Q: Which surface does this 79-residue minibinder cover on the glycine cleavage system H protein of archaeon BMS3Bbin15?

Target: MVTIKAGTKEDCIWEFPDEFYYHEKDHIWAKVEDNKVTFGLDAFGTWGAGGIKQMRTFPLGRTLKKNQAFGNIESGKYIGPMRAPVSGKIIEVNTDVVSNPSSVNQAPYENWIIVIEAGNLDEDLKGLPHGKEGIEKWMKAEIDDYASKDLLKCD

Starting binder: SKYSFLNFEEAAEEVRKFFKKYGGISEEELKEIIEGLGLDLKDEDVQDELEMIFEVGIESYPAESIILWIKQLLEKKNQ

Modelled complex:
Amino acid sequence: MVTIKAGTKEDCIWEFPDEFYYHEKDHIWAKVEDNKVTFGLDAFGTWGAGGIKQMRTFPLGRTLKKNQAFGNIESGKYIGPMRAPVSGKIIEVNTDVVSNPSSVNQAPYENWIIVIEAGNLDEDLKGLPHGKEGIEKWMKAEIDDYASKDLLKCD
Amino acid sequence: SKYSFLNFEEAAEEVRKFFKKYGGISEEELKEIIEGLGLDLKDEDVQDELEMIFEVGIESYPAESIILWIKQLLEKKNQ
Repeated sequence: MVTIKAGTKEDCIWEFPDEFYYHEKDHIWAKVEDNKVTFGLDAFGTWGAGGIKQMRTFPLGRTLKKNQAFGNIESGKYIGPMRAPVSGKIIEVNTDVVSNPSSVNQAPYENWIIVIEAGNLDEDLKGLPHGKEGIEKWMKAEIDDYASKDLLKCD
Repeated sequence: SKYSFLNFEEAAEEVRKFFKKYGGISEEELKEIIEGLGLDLKDEDVQDELEMIFEVGIESYPAESIILWIKQLLEKKNQ
């Protein structure tokens, strides 16, 4: 578990399982278990979205390319894509989470969204944030980017 | 296209009219509105956004969700 903190506010602290891989911009975590990969929204993406009111996914059986949107989330002021960190076929959709997506705000690492069956995993994992140093480097850049756009209210 | 020139507020009103009259908006009606806003349907970024909406299923979106998406699409155009 890697802890990332920004500014001085107590609620600007985010944890990241260091065994997961991450989509850099959409903050989708990827838990790899052999050729099956579970996707969810990480703590920073969840924090940035605020209260998630709607979530939509592509249907079961759809094959995703790496970086292809597999759905979107919507809060009161934001609708945005969820892009696949790795390619594969959707083999499960968490309908409890999709029907009640505020569950992601409560526990983003427990409330997974889809499972895919990957077919090109070794190549697709290359370059994704992973491990303590990889996550720290990535999140430093993300925090700097959000701060430069006045999107980070942590002081 | 059906629309010669729309601003954002005009596009939002058109979406609401389709929902009021028909209970929703079709894929073709949404594309016509996007063209009316001055966006190019052949642009790769526009195509990717439309594919996301259409593959989810356009009936999954209430009017205000479509309108929010249009607003964000236009904001990306201005960057």

A: It covers strands and loops where the target's nonpolar F58, A69, I79 and P81 lie among charged R56, R62 and E74. The binder meets them with helices 3 and 4 and the connecting loop. All structures and binding effects here are computed predictions, not measurements.

Q: The binder's loop residue Y61 rests against target R56 and hydrogen-bonds to target N72. Is Y61E better, worse or equivalent?

A: Far worse, by prediction. No reliable pose emerges, perhaps because glutamate lacks the ring that lies along the arginine.

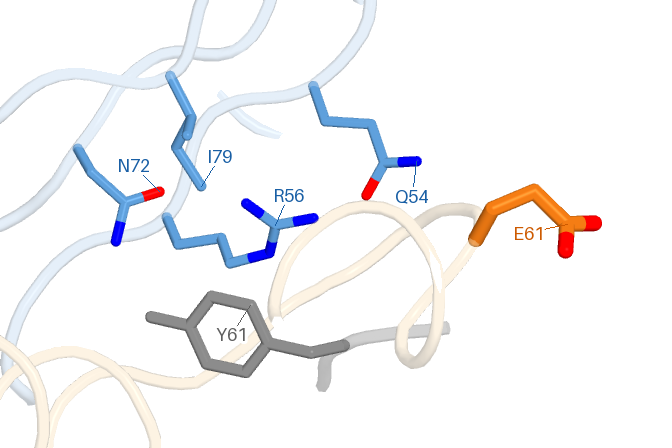
Y61E is overlaid on the earlier pose near target R56 and N72, with the old side chain gray, the new orange and target residues blue. Here and below, any dashes link polar atoms that lie close in one sampled model; the discussion ignores those that don't recur across predictions.

Q: Does binding rise with uncharged Y61Q at that same site?

A: No, predicted binding falls sharply, again without a dependable pose. Negative charge alone seems not to be the problem.

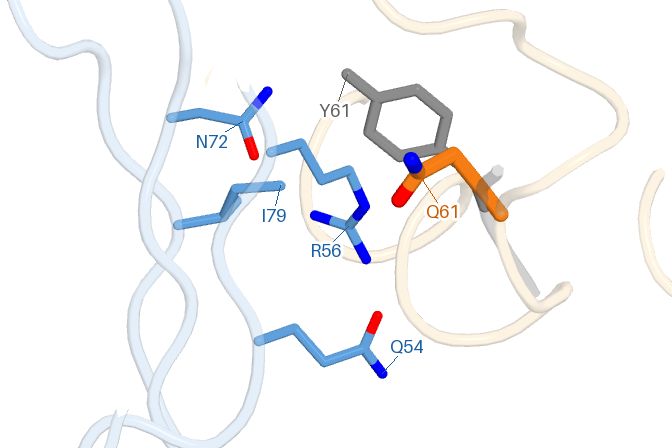
Y61Q is overlaid on the earlier pose near target R56 and N72.

Q: Binder M52, in helix 3, touches target A69, N72 and P81. What is the effect of M52R?

A: Strongly negative in the model, with no settled placement. Arginine probably brings charge into a largely nonpolar spot.

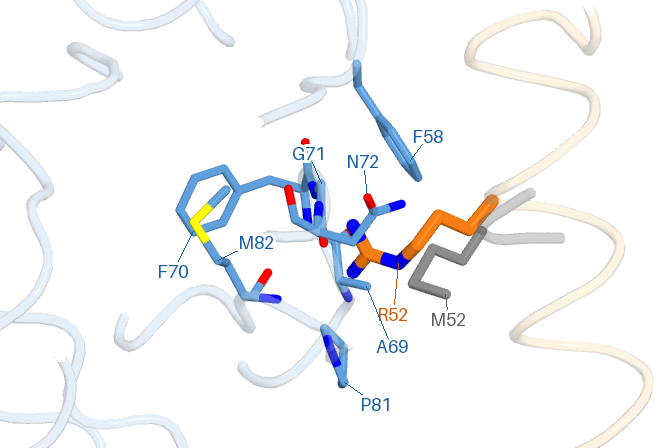
M52R is overlaid on the earlier pose near target A69, N72 and P81.

Q: Binder V56 touches target R56 and F58, while binder I58 has no lasting contact. How does M52L/V56L/I58S/Y61N compare?

A: It is predicted to bind worse, and its pose is uncertain. Losing the tyrosine may contribute, but this step isolates no mutation.

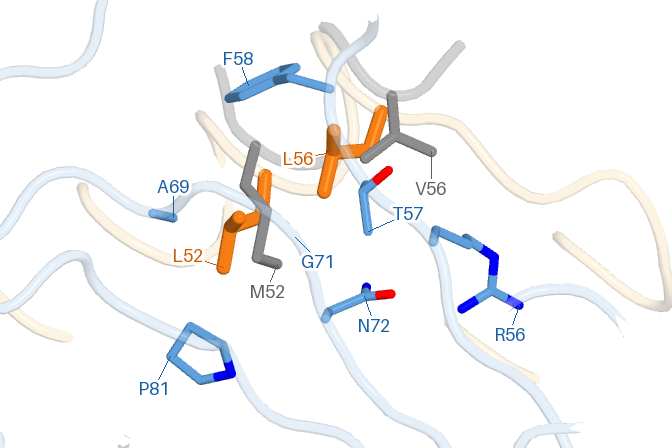
M52L/V56L is shown with target R56, F58, A69 and N72.

Q: Binder E51 grazes target R62 and Q68, and binder E55 touches target F58 and pairs with R62. In helix 4, L68 contacts target E74, K77, Y78 and I79, and binder Q72 hydrogen-bonds to that isoleucine's backbone. Does E51M/E55L/L68P/Q72E raise binding?

A: No, predicted binding drops steeply, leaving no trustworthy pose. Proline may disrupt helix 4, and leucine cannot keep the E55 salt bridge.

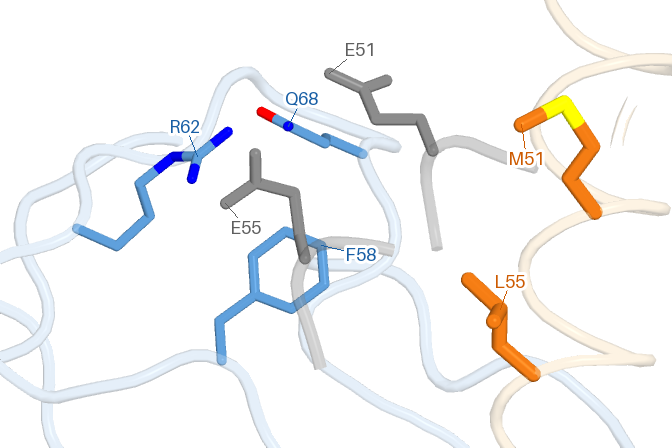
E51M/E55L is overlaid on the earlier pose near target F58, R62 and Q68.

Q: What does L68K alone do, replacing the leucine beside target E74?

A: Its predicted effect is strongly positive, making this the best design so far. Lysine keeps the packing, forms a salt bridge with target E74 and hydrogen-bonds to the target backbone at S75 and G76. Its long stem and charged tip plausibly suit this mixed patch. Binder D45 also gains a salt bridge to target R83, and binder D48 engages target A69.

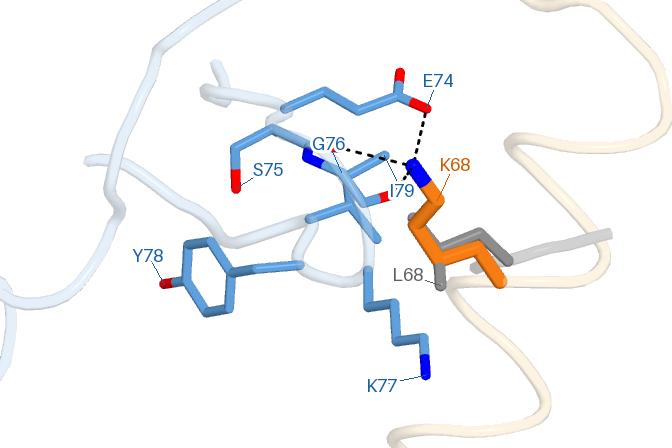
L68K is shown with target E74, S75, G76 and I79.

Q: In that design, binder D48 and E49 pair with target R83 and touch target A69 and P81, respectively. Binder S60 makes a backbone hydrogen bond to target R56, and binder Q79 grazes target K149. How does D48L/E49A/S60P/Q79E fare?

A: Far worse, by prediction. L48 touches target P81, while the other new residues hold no steady contact. Losing the salt bridges to target R83, including binder D45's, is a plausible cause.

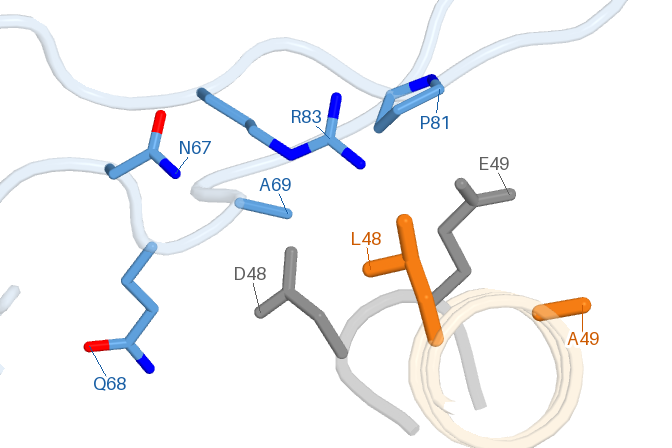
D48L/E49A is shown with target A69, P81 and R83.

Q: M52R/E55K/K68R/Q72E changes binder residues that meet target F58, R62, E74 and I79. Does binding rise?

A: No, it is expected to fall greatly, with no clear pose. M52R already fares badly alone, and K55 may repel target R62.

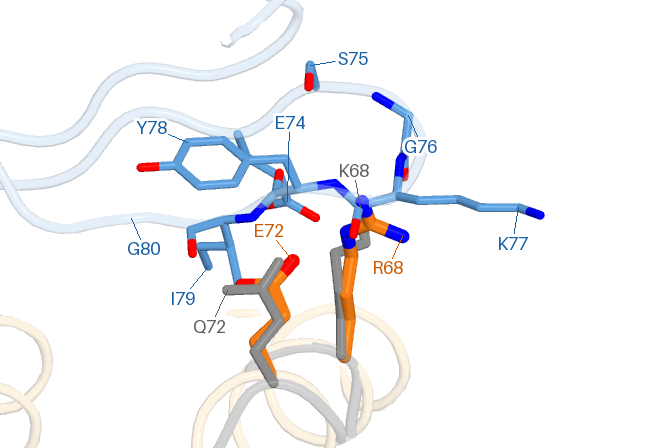
K68R/Q72E is overlaid on the earlier pose near target E74, Y78 and I79.

Q: Binder D48 hydrogen-bonds to target A69's backbone as well as pairing with R83. What is the effect of D48E?

A: Negative, in the model. Glutamate keeps the salt bridge but loses the hydrogen bond. Despite new contacts elsewhere, binder D45 and E49 release target R83, suggesting that the extra length unsettles this acidic cluster.

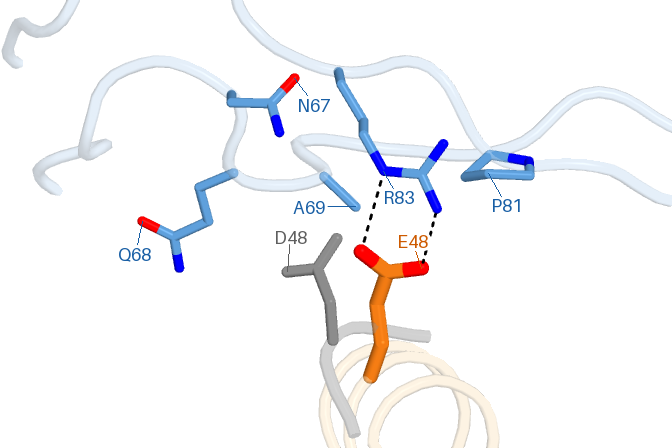
D48E is shown with target A69, P81 and R83.

Q: Binder E51 only brushes target R62. Is E51K better, worse or equivalent?

A: About equivalent by prediction, so it is not kept. Lysine finds no steady partner, which suggests that charge matters little here.

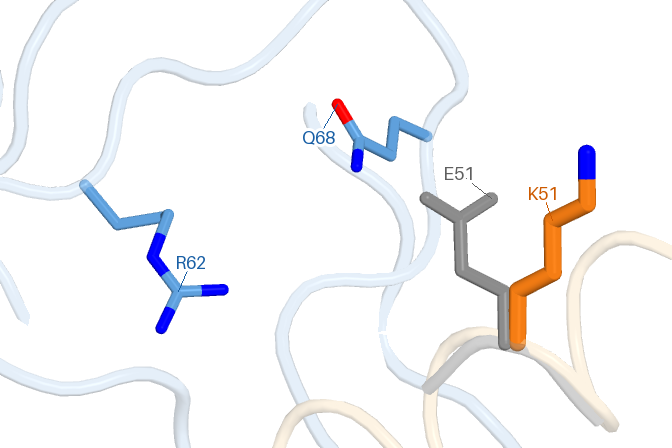
E51K is shown with target R62 and Q68.

Q: Does binding rise when E51A trims that same side chain?

A: No, computed binding falls sharply. Alanine grazes target F58, while binder M52 loses target A69 and binder V56 loses F58. Position 51's own contacts do not explain so large a drop.

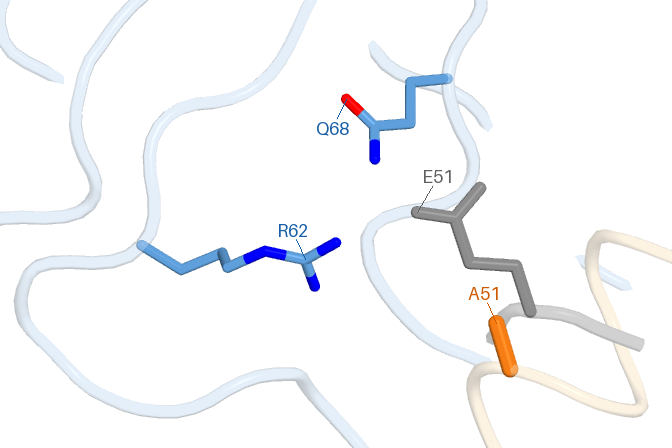
E51A is shown with target R62 and Q68.

Q: Binder V56, in helix 3, sits against target R56 and F58. What does V56A do?

A: The predicted effect is strongly negative, and the placement becomes unreliable. Alanine is probably too small to fill the space.

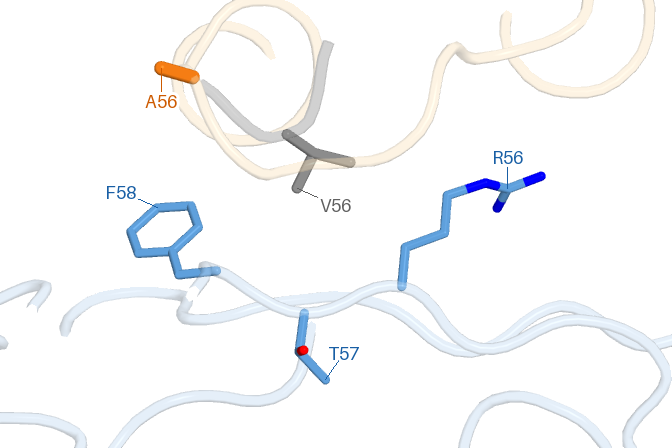
V56A is overlaid on the earlier pose near target R56, T57 and F58.

Q: V56P/Y61Q/K68E/Q79E alters the binder's contacts with target F58, N72, E74 and, marginally, K149. How does it compare?

A: It is modelled as far worse, without a convincing pose. Proline may distort helix 3, the tyrosine ring is gone, and E68 could repel target E74.

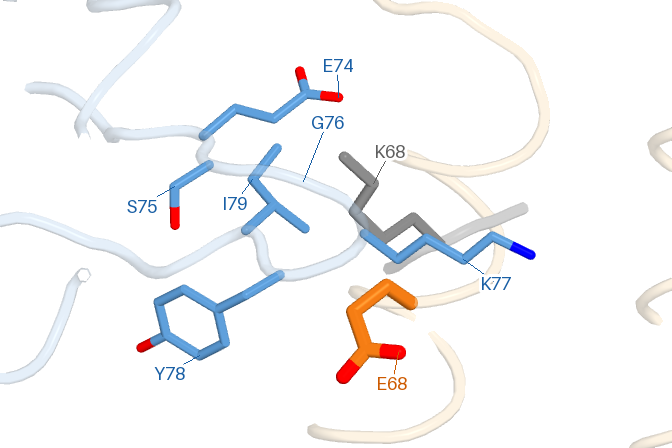
K68E is shown with target E74, K77 and I79.

Q: Does binding rise after D48A, at the helix 3 aspartate that links target A69 and R83?

A: No, it is predicted to fall greatly. Alanine leans on target P81 and R83 but makes neither the hydrogen bond nor the salt bridge. Binder E49 also lets go of P81 and R83, and new contacts elsewhere apparently fail to compensate.

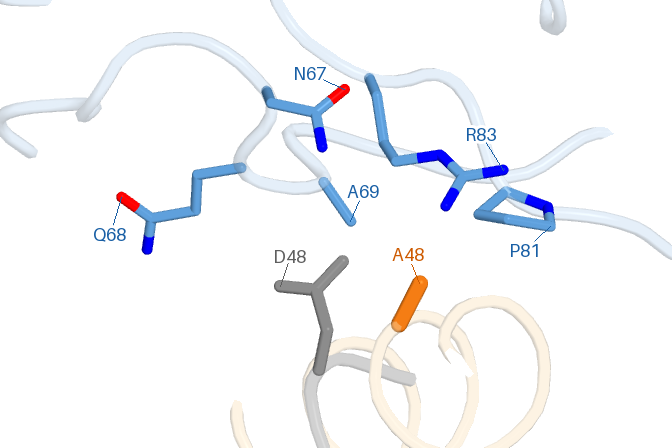
D48A is shown with target A69, P81 and R83.

Q: E49D/E51M/S60D/Y61R replaces binder residues facing target R83, R62, R56 and N72. What is its effect?

A: Strongly negative by prediction, and no pose is secure. Arginine beside target R56 may be unfavorable, though the mutations cannot be judged separately.

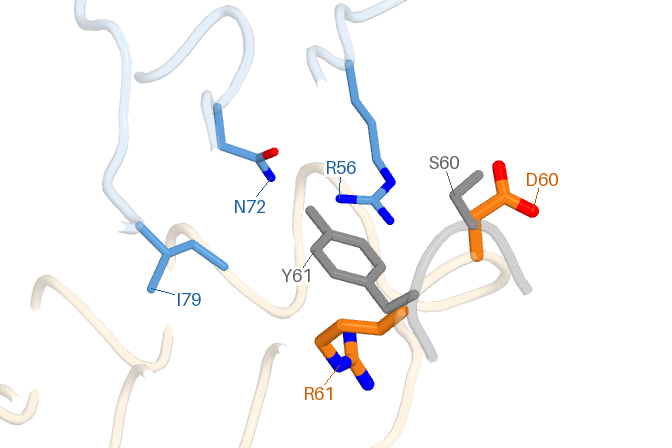
S60D/Y61R is shown with target R56, N72 and I79.

Q: Binder L39, in a loop, and Q47, in helix 3, have no lasting target contact. Binder V56 meets target R56 and F58, and binder K68 pairs with target E74. Is L39I/Q47K/V56L/K68L better, worse or equivalent?

A: Better by prediction, so it becomes the best design so far and all four mutations carry forward. I39 and K47 still lack steady partners. L56 adds target T57 to its contacts, and binder Q79 settles against target K149. The restored L68 touches target K77, Y78 and I79 but gives up lysine's polar bonds. Fuller packing at 56 may offset that loss, although no single mutation can take the credit.

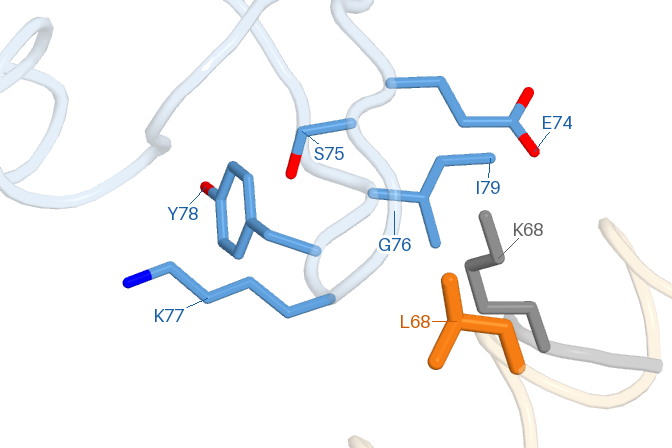
K68L is shown with target E74, K77, Y78 and I79.

Q: Binder Y61 now touches target I79 as well as R56 and N72. Does Y61E raise binding in this design?

A: No, predicted binding falls steeply. Glutamate forms a salt bridge with target R56 but loses N72 and I79. Binder D45 and E49 release target R83, and binder D48 loses its hydrogen bond. A charge pair seems a poor substitute for the ring.

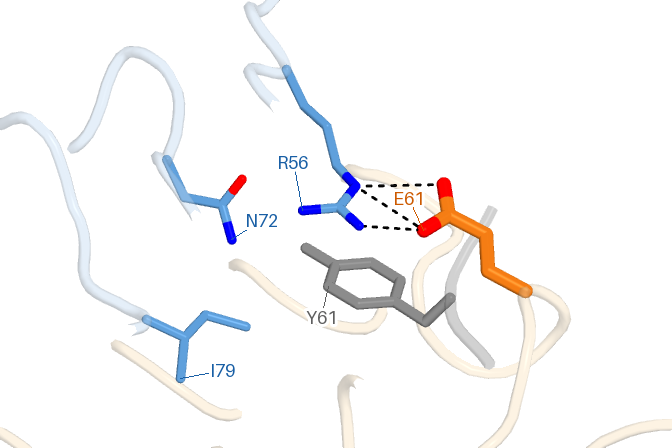
Y61E is shown with target R56, N72 and I79.

Q: Binder E28, in helix 2, has no regular partner on the target. What is the effect of E28K?

A: Roughly neutral in the model, so it is not kept. Lysine finds no partner either, probably being too far from the interface to matter.

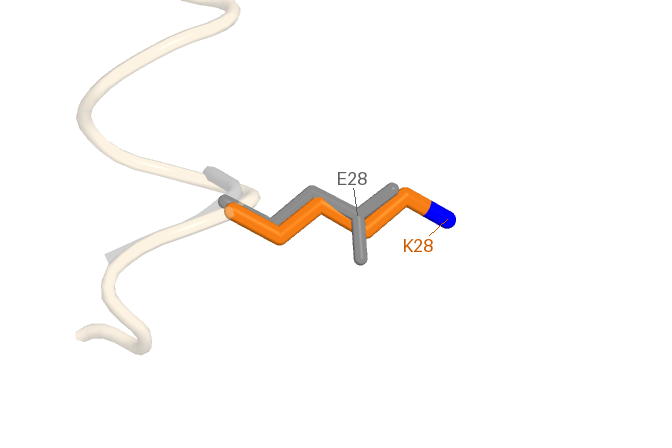
E28K is shown with no target residue near enough to draw.

Q: Binder D48 still holds target A69 and R83. How does D48E compare in this setting?

A: Far worse, by prediction. Glutamate keeps R83 but leaves A69 altogether. Binder D45 and E49 again lose their salt bridges, and E49 slips off target P81. The site appears to need aspartate's short reach as well as its charge.

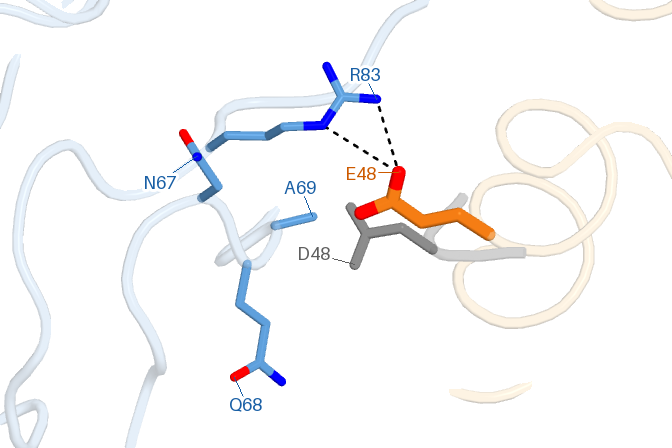
D48E is shown with target A69 and R83.

Q: Which design is best overall?

A: The one from the L39I/Q47K/V56L/K68L step. Since position 68 returns to leucine, it differs from the start only by L39I/Q47K/V56L. It is predicted to bind far better than the start, with a confidently modelled interface.

Final binder: SKYSFLNFEEAAEEVRKFFKKYGGISEEELKEIIEGLGIDLKDEDVKDELEMIFELGIESYPAESIILWIKQLLEKKNQ

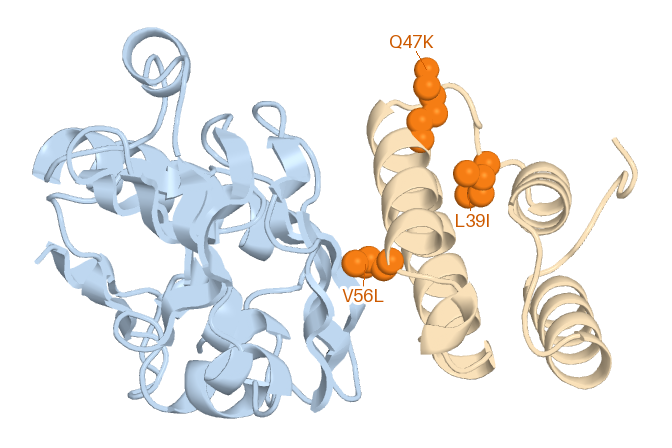
The whole final complex is shown with the target pale blue, the binder pale orange and the L39I/Q47K/V56L side chains as orange spheres.

Q: What does this target want from a binder?

A: The predictions favor a nonpolar center, with binder M52 against target F58, A69 and P81, and leucine or valine at binder 56 against target R56 and F58. They favor tyrosine at binder 61, spanning target R56, N72 and I79.

Around that center, they favor acids facing arginines: binder D45, D48 and E49 at target R83, and binder E55 at target R62. Aspartate does best at 48, where it also bonds to target A69's backbone. In helix 4, binder S65 hydrogen-bonds to target E74 and binder Q72 to target I79's backbone, though neither is tested alone. Binder 68 accepts leucine or lysine, with lysine far ahead in the only direct comparison.

The predictions disfavor arginine at binder 52, replacing Y61 or D48, and shrinking 51 or 56 to alanine. Prolines in the interface helices and like charges facing each other also look risky, though they appear mainly in combined mutations.